Interviewer: The target is a bacterial zinc finger CGNR domain-containing protein: MLAMEPLFIGSHVAADFLNTTLTPRGEAIELIGDGASFVAWLVKAQLLDGEEAARLRRRFGVAALDGTAAEARKLRRWAGDWLGRWRESPRASYEAELRRLNELLGRASSFRELSVTKDGPRLVERMTIGEPGDLLGLVALEIAKLVAQEEPALLKRCAGAECTLWFLDRTKAHRRVFCSASACGNRAKVAAFRERQRG

The starting binder is a nanobody, numbered sequentially along its chain: QVQLVETGGGLVQPGGSLRLSCAASGFPSTVQFMGWARQVPGKGLEWVSYITASGYIYYQDSVKGRFTISRDNAKSTVYLQMNSLKPEDTAVYYCATLYYDTDEERLKFSWGQGTQVTVSS

Where does it sit?

Designer: Mainly on the target's loops M1 to I9 and L22 to D34, beside the helix carrying S37 and W41, with CDR3 reaching toward target L165. All structures and binding effects here are computed, not measured. Each design is compared with the parent sequence, the best so far.

Interviewer: Does A to I at position 53, in CDR2, weaken the interaction?

Designer: Yes, the predicted interaction is far weaker. A53 nestles against target M4, E5 and P6, and with isoleucine no reliable complex emerges. A branched side chain probably doesn't fit.

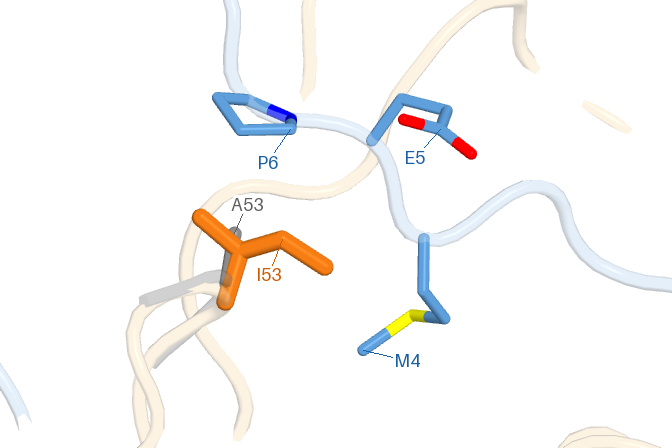
A to I at position 53 near target M4, E5 and P6, with the old side chain gray, the new orange and target residues blue. In every panel, a dashed line is a polar contact in that particular model; a bond that most other predictions lack is treated as absent in the text.

Interviewer: How is the favourability of binding affected by Y to N at position 56 with Y to I at position 100?

Designer: It is predicted to fall sharply. In CDR2, Y56 lies along target E30, G33 and D34; in CDR3, Y100 covers target L7 and I9. Without those rings the binder has no dependable placement, though either swap could be responsible.

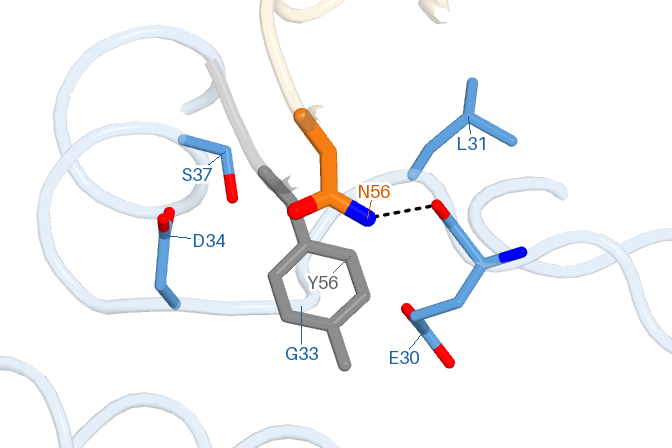
Y to N at position 56 near target E30, L31, G33 and D34.

Interviewer: With Q to I at position 32, in CDR1, should we expect improvement?

Designer: Yes, improvement is expected, and this becomes the parent sequence. Glutamine hydrogen-bonds to the backbone of target E5 and L7. Isoleucine gives up those bonds but sits against target L7 and L31, while binder T52 gains a hydrogen bond to the L31 backbone. A nonpolar side chain seems to suit these leucines better.

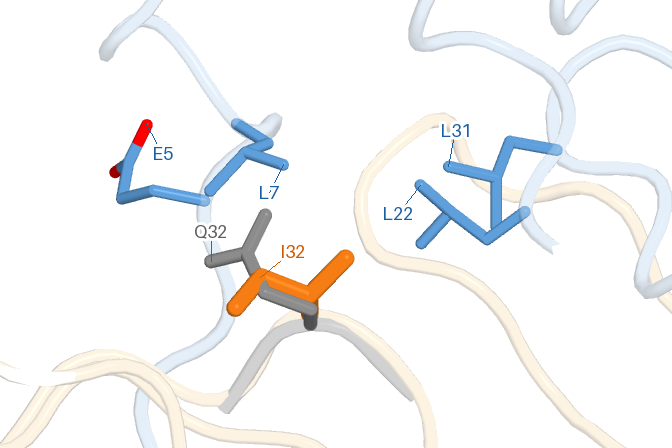
Q to I at position 32 near target E5, L7, L22 and L31, with the old binder laid onto the new pose.

Interviewer: Does V to I at position 31 with F to Q at position 109 weaken the interaction?

Designer: Yes, greatly, in the prediction. In CDR1, V31 touches target L2 and M4 and pairs backbones with A3 and E5. In CDR3, F109 rests on target P24 and R25. No credible complex remains. Extra bulk may disturb the backbone pairing, but the swaps aren't separated.

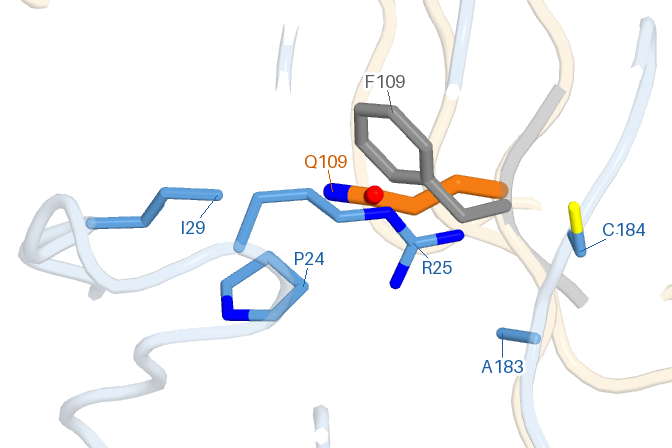
F to Q at position 109 near target P24, R25 and I29, with the variant laid onto the earlier pose.

Interviewer: What happens to favourability with S to F at position 54 and R to H at position 106?

Designer: It is predicted to rise, and both swaps carry forward. In CDR2, serine reaches only target S37, whereas phenylalanine settles among target P6, F8, L31, I32, S37, W41 and K44. In CDR3, arginine grazes target S180 and A181, while histidine rests on C179. Filling that largely hydrophobic pocket is a plausible cause, though neither swap is tested alone.

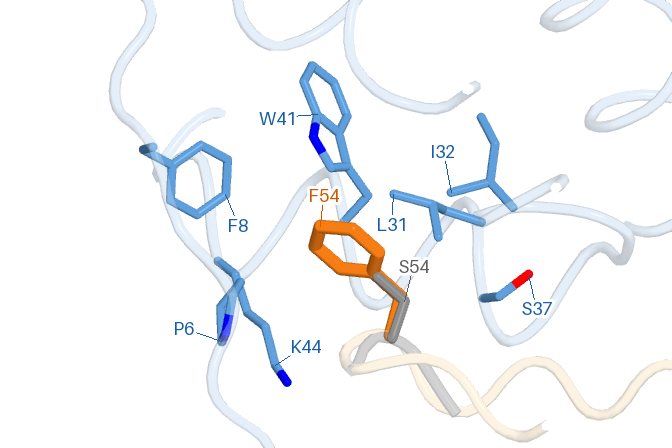
S to F at position 54 among target P6, F8, L31, I32, S37, W41 and K44.

Interviewer: Should F to D at position 109 improve the binder?

Designer: No, expect no meaningful change, so the parent sequence stays. Aspartate loses the ring's contact with target P24 but forms a salt bridge with R25. The two effects may cancel.

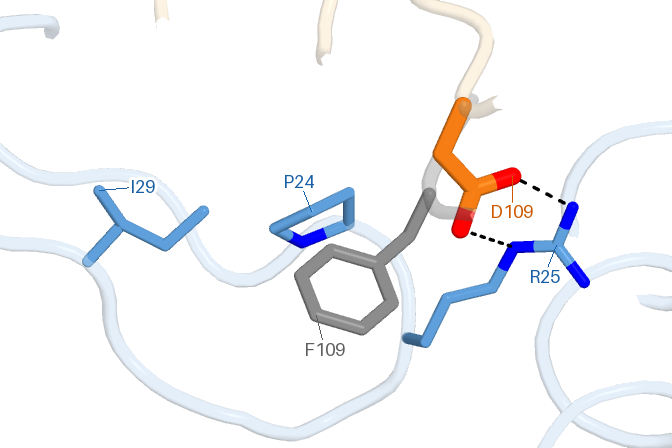
F to D at position 109 near target P24, R25 and I29.

Interviewer: Do T to G at position 30 and F to M at position 33, both in CDR1, weaken the interaction?

Designer: No, the modelled interaction tightens, and both join the parent sequence. Threonine only brushes target E5 and L7, while glycine makes a backbone hydrogen bond to E5. Methionine keeps phenylalanine's contact with target I29. Glycine's flexibility may help the backbone approach, but the credit belongs to the pair.

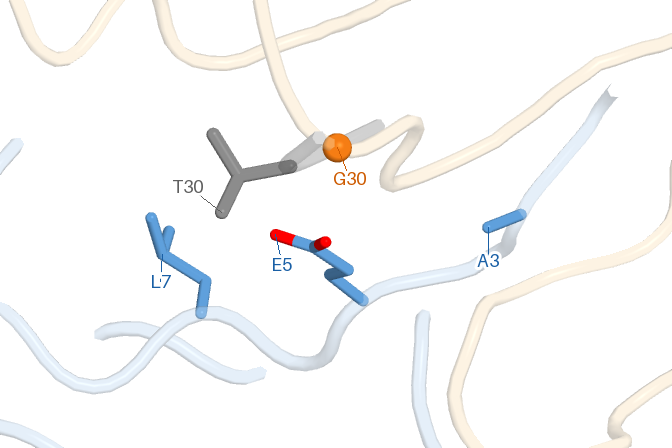
T to G at position 30 near target A3, E5 and L7.

Interviewer: How does favourability respond to G to S at position 30 with Y to S at position 56?

Designer: The prediction drops steeply. S30 touches target E5 but loses the backbone hydrogen bond. S56 bonds to the backbone of target L31, yet gives up tyrosine's broad contact with E30, L31, G33 and D34. Binder T52 also loses its bond to L31. One new polar contact apparently cannot repay these losses.

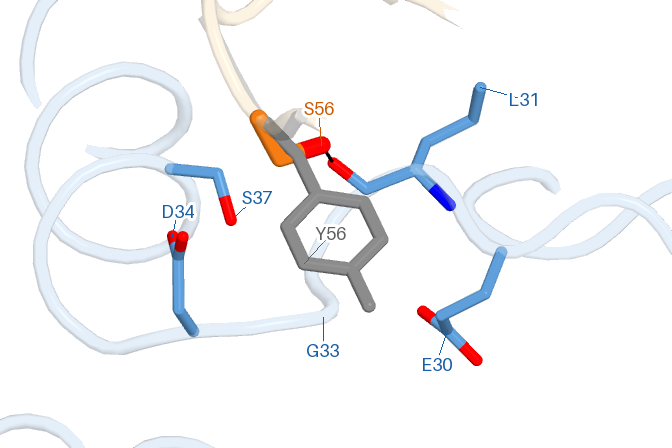
Y to S at position 56 near target E30, L31, G33 and D34.

Interviewer: If we introduce V to Y at position 31, should we expect improvement?

Designer: No, expect a large decline. Valine fits against target L2 and M4 while its backbone pairs with E5; tyrosine yields no trustworthy complex. This swap comes alone, and it suggests little spare room, consistent with the earlier isoleucine design.

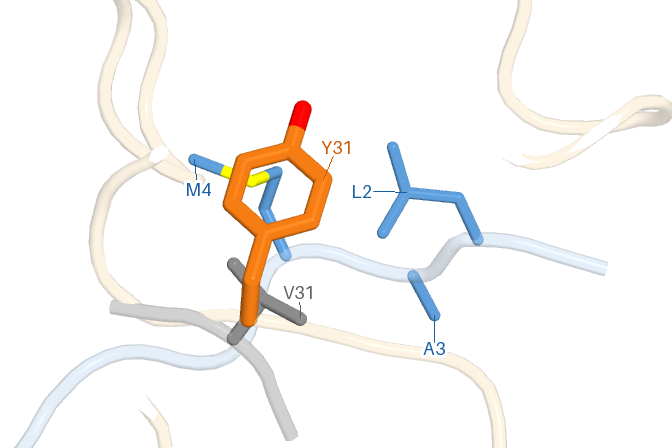
V to Y at position 31 near target L2, A3 and M4, with the variant laid onto the earlier pose.

Interviewer: Do Y to R at position 50 and F to L at position 54, both in CDR2, weaken the interaction?

Designer: No, the computed interaction is essentially unaffected, and neither is kept. Arginine still touches target I29 but loses tyrosine's hydrogen bond to the E30 backbone. Leucine retains target P6, L31, S37 and W41, adds A40, and loses F8, I32 and K44. The pocket seems to accept either hydrophobic side chain.

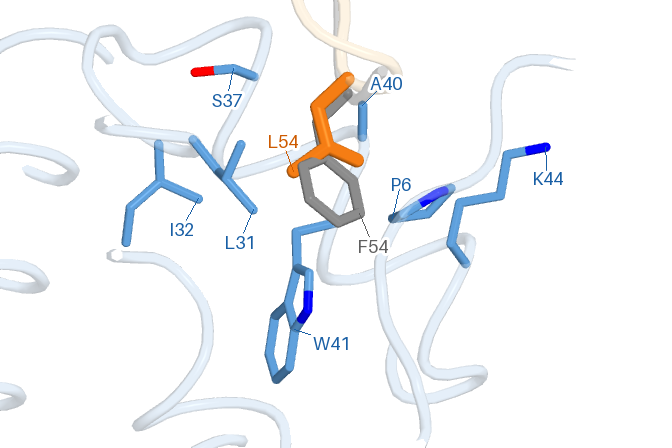
F to L at position 54 near target P6, L31, S37, A40 and W41.

Interviewer: And favourability with T to M at position 52 plus Y to A at position 56?

Designer: It is predicted to go down heavily. In CDR2, T52 touches target L31 and hydrogen-bonds to its backbone, while Y56 covers the surrounding loop. Methionine lacks the hydroxyl and alanine the ring. No convincing arrangement survives, and either loss might explain it.

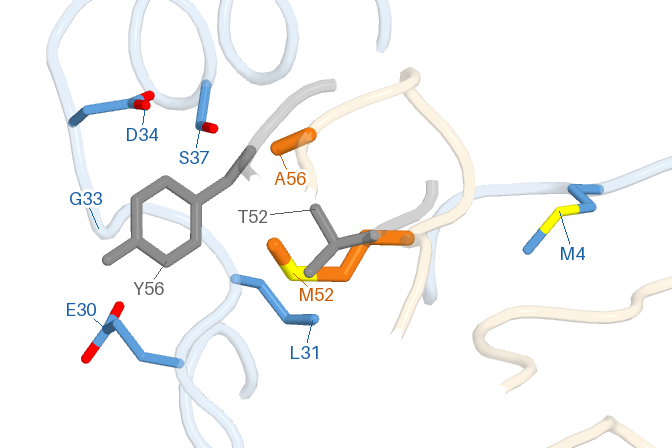
T to M at position 52 and Y to A at position 56 near target E30, L31, G33 and D34.

Interviewer: Should I to N at position 51 with E to L at position 105 improve the binder?

Designer: No, little change is expected, and the parent sequence stands. At 51, in CDR2, both residues merely skim target M4. In CDR3, glutamate hardly reaches target R176, and leucine leans on S180. Both positions look peripheral.

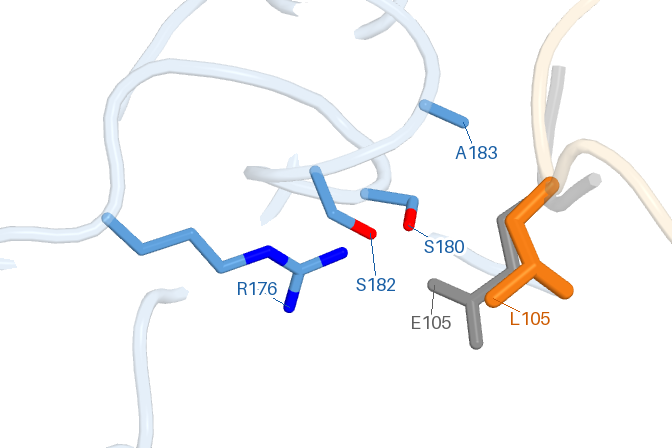
E to L at position 105 near target R176 and S180.

Interviewer: Does Y to R at position 56 with E to H at position 105 weaken the interaction?

Designer: Yes, the model weakens it greatly. R56 touches target E30 and G33 and bonds to the E30 backbone, but loses L31 and D34 and forms no salt bridge. Binder T52 again loses its hydrogen bond. H105 only grazes target F178 and C179. Every design replacing Y56 fares badly, which implicates the ring, although each includes another swap.

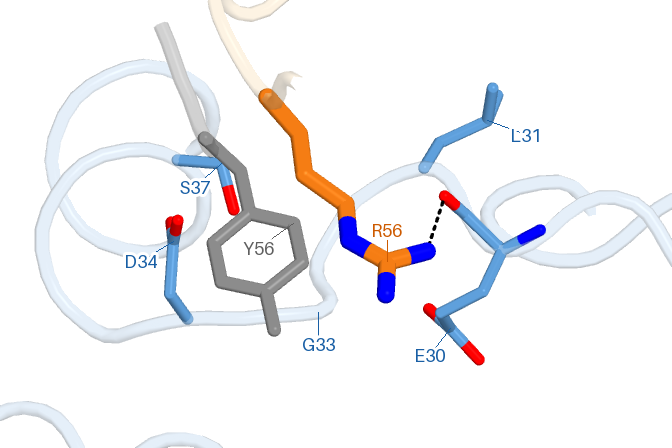
Y to R at position 56 near target E30, L31, G33 and D34.

Interviewer: How is favourability affected by M to A at position 33 with F to D at position 109?

Designer: It goes up in the prediction, giving a new parent sequence. Alanine largely withdraws from target I29. Aspartate trades contact with target P24 and I29 for the R25 salt bridge, while binder L98 gains target L22 and P24. The aspartate alone was neutral in an earlier parent sequence, so alanine or the combination may matter; the contacts don't settle which.

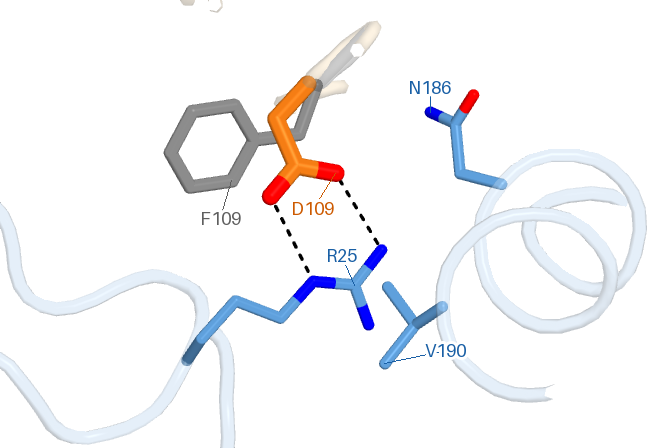
F to D at position 109 near target R25, with the old binder laid onto the new pose.

Interviewer: With I to D at position 32, should we expect improvement?

Designer: No, a severe decline is expected. Isoleucine sits among target L7, L22 and L31, and aspartate leaves no reliable complex. Burying a charge among leucines is probably costly, fitting isoleucine's advantage over glutamine.

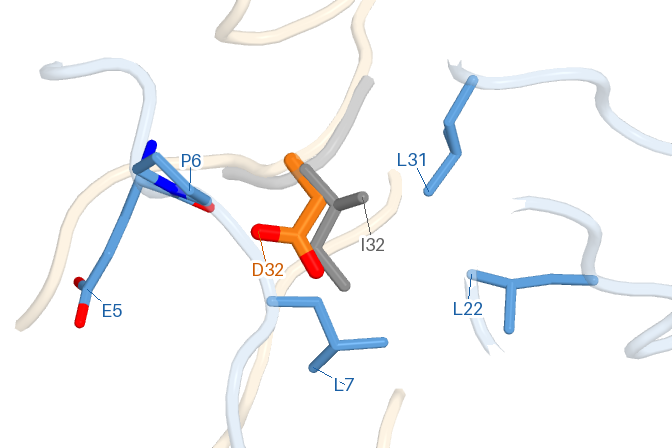
I to D at position 32 near target L7, L22 and L31, with the variant laid onto the earlier pose.

Interviewer: Which design is best overall?

Designer: The one carrying G30, I32, A33, F54, H106 and D109, predicted to bind far better than the start: QVQLVETGGGLVQPGGSLRLSCAASGFPSGVIAMGWARQVPGKGLEWVSYITAFGYIYYQDSVKGRFTISRDNAKSTVYLQMNSLKPEDTAVYYCATLYYDTDEEHLKDSWGQGTQVTVSS

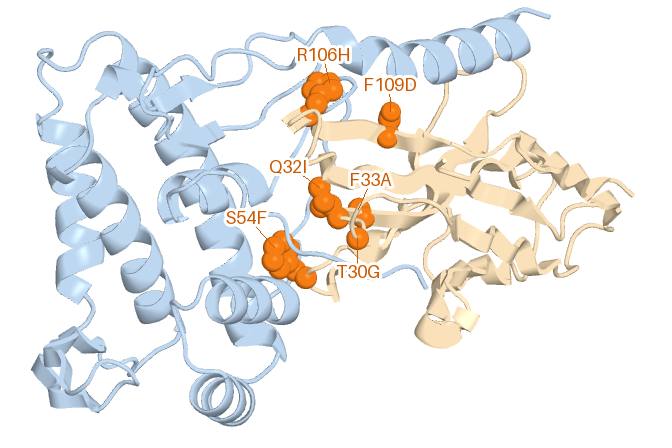
The final complex, with the target pale blue, the binder pale orange and side chains that differ from the start as orange spheres.

Interviewer: What does this target want from a binder?

Designer: The predictions favor a close fit to its N-terminal loop, with binder G30 and V31 making backbone hydrogen bonds and a small A53 alongside. They favor isoleucine at 32 among the target's leucines, and phenylalanine or leucine at 54 beside target W41. Binder T52 and Y56 appear worth keeping against the loop around target L31, as does Y100 over target L7 and I9, though that evidence comes from paired swaps. Aspartate at 109 suits target R25, with a predicted gain only alongside A33. The predictions argue against extra bulk at 31 or 53, a negative charge at 32, and losing the ring at 56.